# Designing a minibinder against a Kingella Knr4/Smi1-like protein

The target is a Knr4/Smi1-like domain-containing protein from Kingella, or possibly one domain of it.

Target sequence: MTILQKLINAMLQRIKAVPVPQQELDDFLAQNQIQLSPEHYRFLLDYGNSPFLTNEMACLNFDYFKGYYYELEYEFLEGLILPPNSGYLGTDFLSEAICLNYEDHKVYCYDAGETFGAYYGGLSELLFYYLFRETYRTECFDIVKYRIPISDIEQFKQEYLDYEIKDIFIYNHFFFKDGRLITCGNRFDGYDIYAGGVLDQLA

Starting minibinder: MDELNFDVDNYSEALRISLEKALELVEFLRKKPSNEDIQDVMALRFKPKDSPGTLIVVGIKVIKNADGSFKVKIVIHILN

This is the structural model for those sequences.
């Protein structure tokens, strides 16, 4: 089991996942002649009604998945054409379409049919990121310290890059070292550190 | 990614701060040496005093293209 999967399982002990009832999902897919990859189907089935999939940063739940197939459901979706061999997941805070590529299993962000690369490495990385964001409302960790300055970027990289959990989110780096979860943005000007609680199981 | 929270008097102040932050992000990327497209984002949240119960969420994305030109996208969500 990867460190990413262990972290997901640990956070799910405290954060409620809410499935989509299978009959409801199957009826919608049949009614609209939708074929999903096995992993996309499983994601909706297991997590599709989870509150942590809808927040100020993104709307990635079953309601938003269905919204693609409703004409003018959301004005910011107007004119979206799915890339080939892809499934719609929802929209982000920049009104961009978030789509799963069924061939390479990566999650892409599209603005007017253009993408600048994978936003998340895959559905597991996306799931981790949104569970992690939900931890501010759930006591998952005993210790949380925010915005610790990074005075020497090269020293920070030398200490932590080997412990990176790669490809979580294009705009954030995550590291797991010595039982601690660490995150920073692409500027490497400061970091947050998370310790204890559910993380004690991974030490 | 920077995620910033503000208490502001009104919508106009939220918009002014949003533009200011977008220009800061442009300046940050302008200083980065790159022969490839690079990009970064910010998320801003505002609570206006003249509209209690309203949350204004502003997404800012800046792309510096390989040719040195910039694309700036600002998206505003108003939640009541």

All structures and binding changes here are computed predictions, not laboratory measurements.

## 1. Positions 42 and 60

Problem: What happens when the binder's strands take two aromatic mutations, Met42 to Phe and Ile60 to Trp?

Solution: Predicted affinity decreases sharply, and no reliable binding pose emerges. Met42 only grazes target Phe93 and Arg187, as Ile60 does target Leu94, so these contacts explain little. The larger rings may disturb the binder's own packing. The starting design remains the incumbent, the best so far.

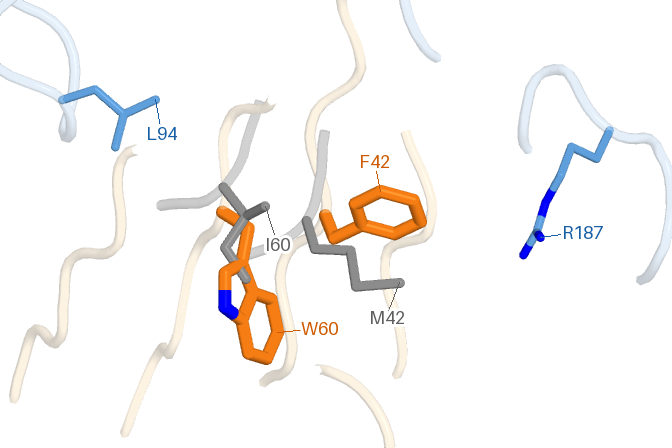
Met42 to Phe and Ile60 to Trp, with old side chains gray, new ones orange, and target Leu94 and Arg187 blue. The close-ups each come from a single predicted structure, whose polar contacts are dashed; the text goes by what most predictions agree on, which may be fewer bonds.

## 2. Positions 3, 28, 40 and 55

Problem: How does the binder respond to Glu3 to Asn, Asp40 to Pro and Leu55 to Phe in its strands, plus Phe28 to Tyr in its helix?

Solution: A large decrease in predicted affinity leaves the incumbent in place. The new pose is uncertain, but neutral Asn cannot reproduce Glu3's salt bridge with target Arg133, and proline often distorts strands. Tyr might also alter the packing that Phe28 provides against target Arg187.

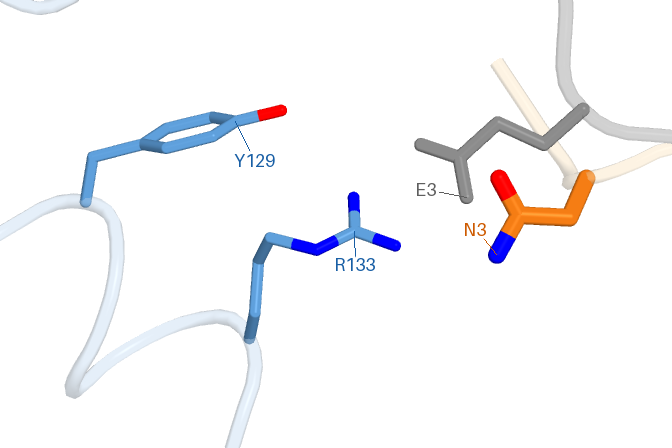
Glu3 to Asn, overlaid on the earlier pose, with target Tyr129 and Arg133.

## 3. Positions 2 and 15

Problem: What comes of Asp2 to Met in the binder's N-terminal loop, with Leu15 to Ile in the helix?

Solution: Predicted affinity increases, making this design the incumbent. Asp2's salt bridge with target Arg187 gives way to Met packing against the same residue, plausible because arginine offers a hydrocarbon stem as well as a charge. Position 15 has no steady target contact either way, and the contacts do not reveal which mutation helps.

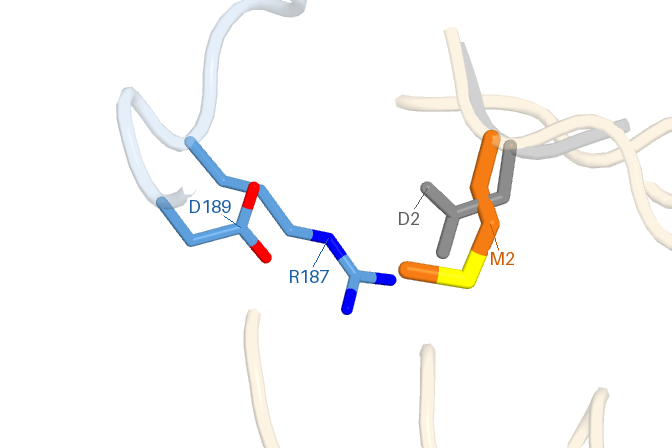
Asp2 to Met, with target Arg187 and Asp189.

## 4. Positions 1, 2, 59 and 77

Problem: What if the binder's loop takes Met1 to Val and Met2 to Glu, and its strands take Gly59 to Thr and His77 to Leu?

Solution: Predicted affinity decreases steeply, and the binder cannot be placed with confidence. In the incumbent, which stays, Met1 nestles against target Met57, Phe169 and Tyr171, a cluster that shorter Val may struggle to reach. Leu also lacks the polar ring that lets His77 hydrogen-bond to the backbone of target Phe93.

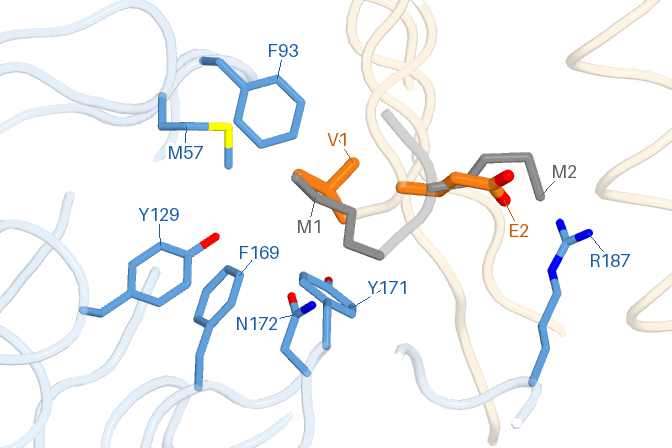
Met1 to Val and Met2 to Glu, overlaid on the earlier pose, with target Met57, Phe169, Tyr171 and Arg187.

## 5. Positions 2, 41, 43 and 73

Problem: How does the binder fare with Met2 to Asp, Val41 to Ala and Ala43 to Leu (both strand 2), and Lys73 to Asn (strand 4)?

Solution: The result is an increase in predicted affinity, and all four mutations carry forward. Asp2 regains its salt bridge with target Arg187, though near the like-charged Asp189. Ala41 still meets target Tyr171, while Leu43 reaches target Glu56, where Ala only brushed Phe93. Asn73 hydrogen-bonds to target Asp111, giving up Lys's salt bridge there and its bond to the Leu94 backbone.

Elsewhere, binder Glu24 pairs with target Arg187. Binder Gln39 trades packing on target Phe116 and a hydrogen bond to Tyr119 for packing on Ile170 and a bond to the Phe116 backbone. The sheet may sit more comfortably, but no single mutation can take the credit.

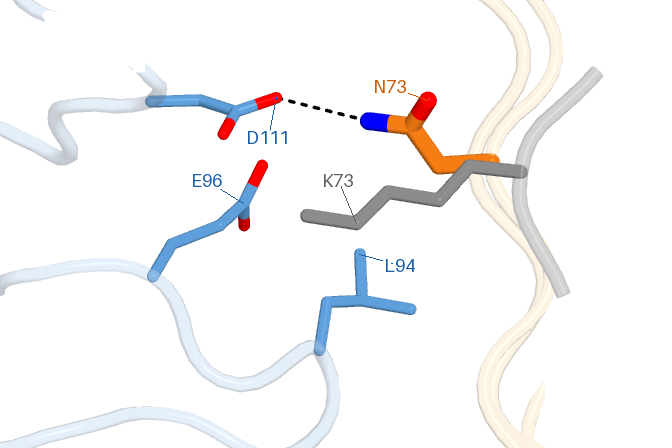
Lys73 to Asn, with target Leu94, Glu96 and Asp111.

## 6. Positions 28, 39, 43 and 45

Problem: What follows from Phe28 to Tyr in the binder's helix, with Gln39 to Ile, Leu43 to Trp and Arg45 to Tyr along strand 2?

Solution: Predicted affinity decreases greatly, with no dependable pose, so the incumbent holds. Ile cannot supply Gln39's side-chain hydrogen bonding around target Phe116 and Tyr171, and Tyr cannot replace Arg45's salt bridge with target Glu56. Trp43 may also be too bulky there.

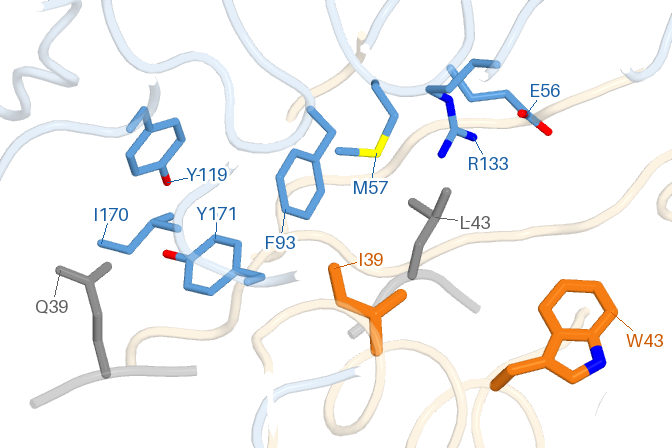
Gln39 to Ile and Leu43 to Trp, overlaid on the earlier pose, with target Glu56, Ile170 and Tyr171.

## 7. Positions 1, 4, 43 and 60

Problem: What is the effect of Met1 to Leu alongside the binder strand mutations Leu4 to Arg, Leu43 to Lys and Ile60 to Asn?

Solution: The design suffers a large decrease in predicted affinity and is dropped, its placement unresolved. Branched Leu may fit target Met57 and Tyr171 less well than flexible Met1. Turning three hydrophobic strand residues polar could also destabilize the fold.

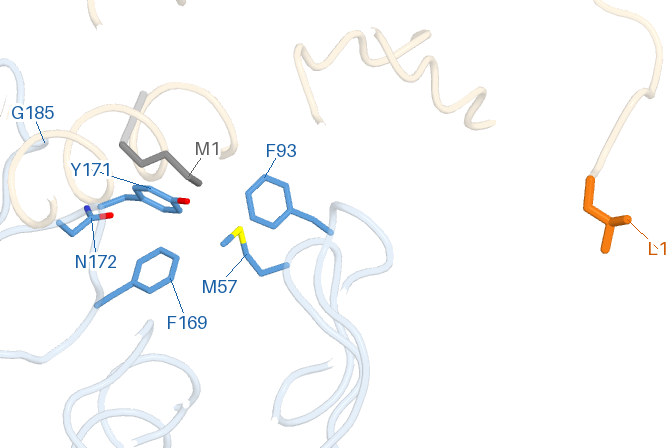
Met1 to Leu, overlaid on the earlier pose, with target Met57, Tyr171 and Asn172.

## 8. Positions 1, 2, 41 and 63

Problem: Where do Met1 to Lys and Asp2 to Met lead, combined with Ala41 to Gly and Ile63 to Trp in the binder's sheet?

Solution: Predicted affinity decreases sharply, and the incumbent stays. Without a trustworthy pose, explanations are tentative. Lys1 would bring charge to target Met57 and Tyr171, Gly41 removes the methyl group resting on Tyr171, and Trp63 may crowd target Phe116. Met2 appeared in the improved design 3, making it a less likely cause.

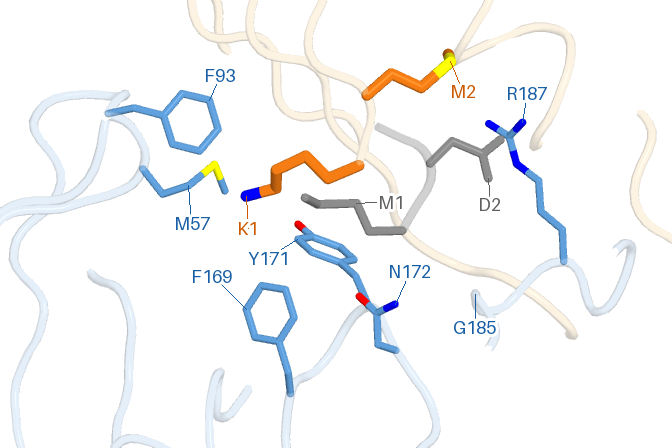
Met1 to Lys and Asp2 to Met, with target Met57, Tyr171 and Arg187.

## 9. Positions 4, 37, 60 and 75

Problem: What do Leu4 to His, Ile60 to Asn and Val75 to Leu in the binder's strands do, together with Asp37 to Asn in a loop?

Solution: They decrease predicted affinity substantially and are not kept. Leu75 contacts target Phe93 as well as Val's partner Leu94, but the binder shifts. Its Gln39 loses target Ile170 and the bond to the Phe116 backbone, while its Asp40 replaces Glu24 in pairing with target Arg187. His4 and Asn60 have no lasting target contact. Extra local packing may come at the expense of overall fit.

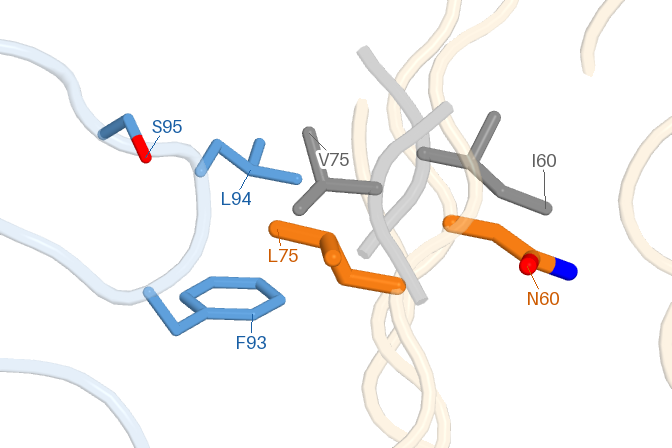
Val75 to Leu and Ile60 to Asn, with target Phe93, Leu94 and Ser95.

## 10. Positions 2, 41, 63 and 65

Problem: How does the binder handle Asp2 to Glu with the strand mutations Ala41 to Asn, Ile63 to Met and Asn65 to Met?

Solution: Predicted affinity decreases heavily, and no convincing complex forms in the model. Glu2 keeps the charge that pairs with target Arg187, but changes its reach. Polar Asn41 may fit poorly against target Tyr171, and the methionines may alter packing at target Phe116. The incumbent stands.

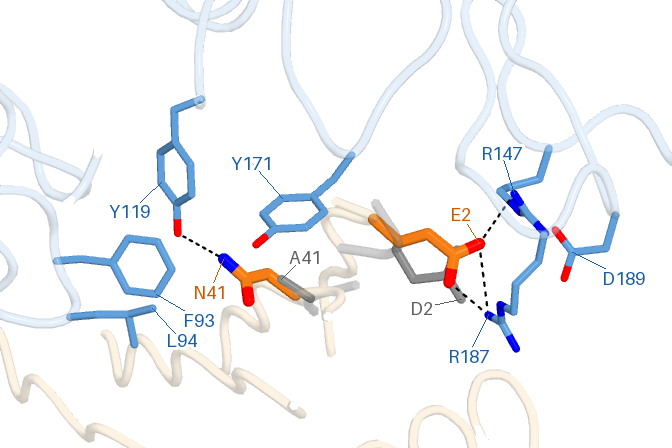
Asp2 to Glu and Ala41 to Asn, with target Tyr171, Arg187 and Asp189.

## 11. Positions 28 and 37

Problem: What happens with Phe28 to Gln in the binder's helix and Asp37 to Val in a loop?

Solution: Predicted affinity is essentially unchanged, so the incumbent remains. Gln28 preserves Phe's packing against target Arg187 and adds a hydrogen bond, while Val37 rests on target Phe116, which Asp only skimmed. Binder Glu24 loses its salt bridge with Arg187, perhaps offsetting those gains.

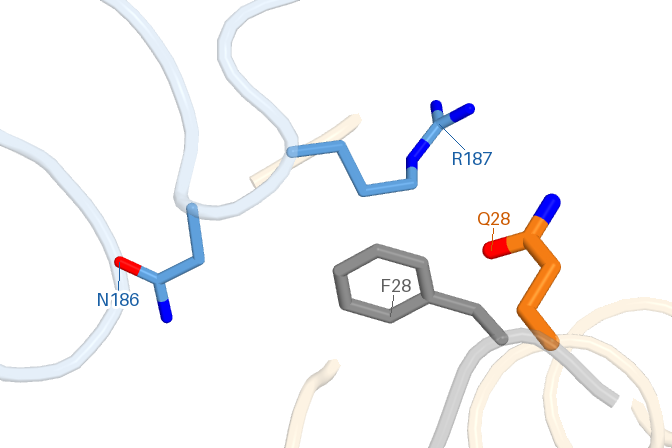
Phe28 to Gln, with target Asn186 and Arg187.

## 12. Positions 1, 39, 43 and 59

Problem: What results from Met1 to Tyr, plus Gln39 to Phe, Leu43 to Ile and Gly59 to Ile in the binder's sheet?

Solution: There is a steep decrease in predicted affinity, and the design is discarded. Tyr1 lies against target Phe93, Tyr171 and Asn172, but loses Met57 and the backbone pairing with Tyr171. Phe39 keeps Gln's packing and gains a backbone hydrogen bond with target Asn186, yet forfeits the bonds to Phe116 and Tyr171. Both new isoleucines reach target Leu94, while binder Lys61 loses its packing there and binder Lys71 its salt bridge with target Asp111. The added hydrophobic contact apparently cannot compensate.

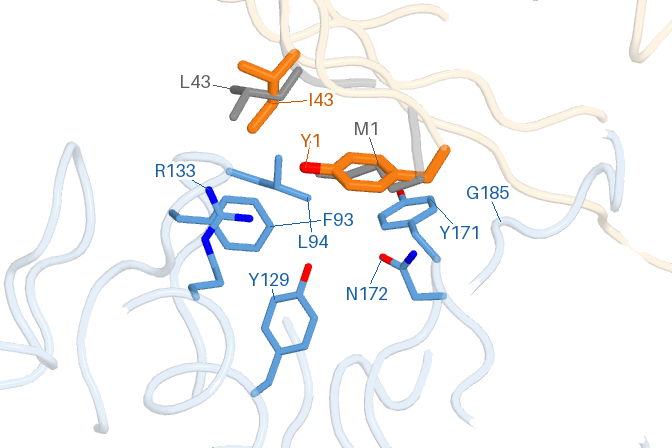
Met1 to Tyr and Leu43 to Ile, with target Phe93, Leu94, Tyr171 and Asn172.

## 13. Positions 5, 65, 71 and 73

Problem: What if the binder's strands take Asn5 to Glu, Asn65 to Phe, Lys71 to Arg and Asn73 to Lys?

Solution: Predicted affinity increases, giving a new incumbent. Phe65 packs against target Phe116, which Asn hardly reached. Arg71 also leans on that ring and forms a salt bridge with target Glu114, replacing Lys71's with Asp111. Restored Lys73 pairs with target Glu96 and Asp111, lies along Leu94 and hydrogen-bonds to its backbone. Position 5 has no steady target contact, and binder Glu24 loses target Arg187. Covering the aromatic ring while matching nearby acids plausibly explains the combined gain.

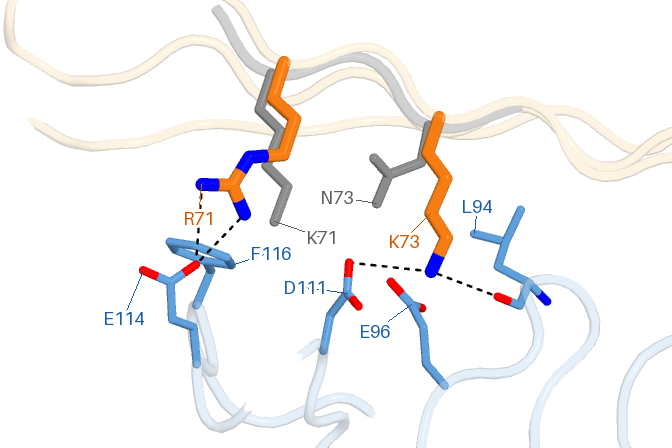
Asn73 to Lys and Lys71 to Arg, with target Leu94, Glu96, Asp111, Glu114 and Phe116.

## 14. Positions 1, 28, 61 and 73

Problem: How do Met1 to Ile, Phe28 to Asp, and the strand mutations Lys61 to Ile and Lys73 to Phe affect the binder?

Solution: Predicted affinity decreases drastically, leaving the pose undetermined and the incumbent in place. Both lysines combine packing on target Leu94 with a salt bridge to Glu96, and hydrophobic replacements could supply only the packing. Ile1 and Asp28 may also fit less snugly against target Tyr171 and Arg187, respectively.

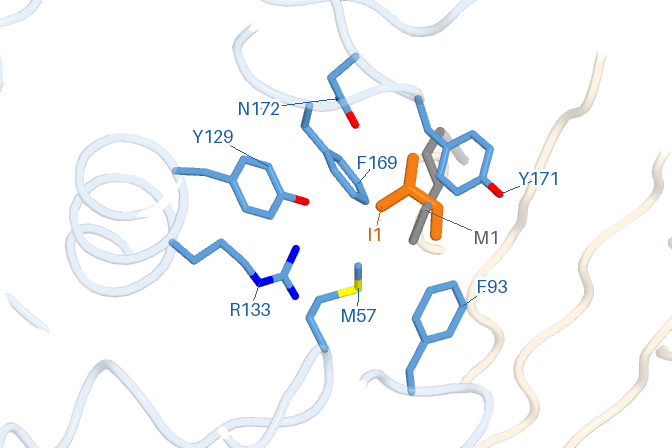
Met1 to Ile, overlaid on the earlier pose, with target Met57, Phe169 and Tyr171.

## 15. Positions 7, 12, 35 and 79

Problem: What comes of Asp7 to Glu and Leu79 to Lys in the binder's strands, Ser12 to Glu in its helix and Asn35 to Asp in a loop?

Solution: Predicted affinity holds about level, and the incumbent is retained. None of the original residues touches the target consistently, and of the replacements only Lys79 brushes target Glu56, which probably explains the tolerance.

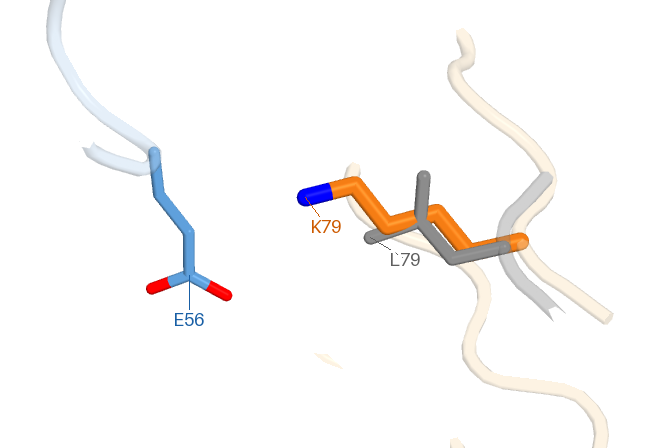
Leu79 to Lys, with target Glu56.

## What this target wants from a binder

Design 13 is the best overall, with a large increase in predicted affinity over the start. It carries Asn5 to Glu, Leu15 to Ile, Val41 to Ala, Ala43 to Leu, Asn65 to Phe and Lys71 to Arg.

Final sequence: MDELEFDVDNYSEAIRISLEKALELVEFLRKKPSNEDIQDAMLLRFKPKDSPGTLIVVGIKVIKFADGSFRVKIVIHILN

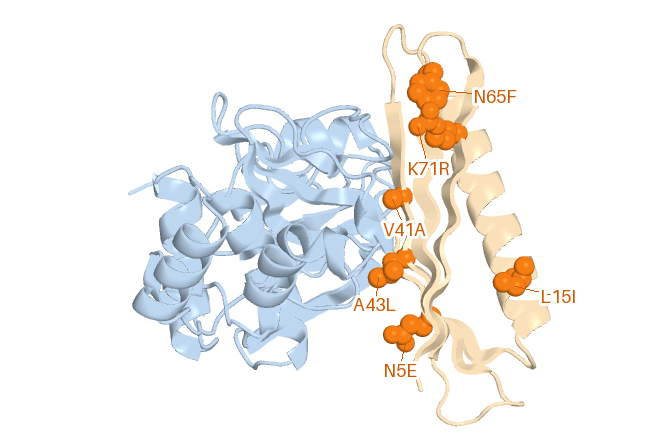
The final complex, with the target pale blue, the binder pale orange and side chains that differ from the start as orange spheres.

Because mutations come in groups, preferences at single positions are inferences. Around target Tyr171, the predictions favor a binder with flexible Met1 and its backbone pairing, hydrogen-bonding Gln39, and a small nonpolar residue at 41. Binder Ile63, Phe65 and Arg71 cover target Phe116, while binder Val75 and His77 engage target Leu94 and the Phe93 backbone.

They also favor complementary charges: binder Arg45, Lys61, Arg71 and Lys73 face the target's Glu56, Glu96, Glu114 and Asp111, and binder Glu3 faces target Arg133. Target Arg187 appears more accommodating, accepting Asp or Met at binder position 2 and Phe or Gln at 28.

The predictions disfavor combinations that replace binder Met1 or Ile60, make Gln39 hydrophobic, or strip the charge from both Lys61 and Lys73.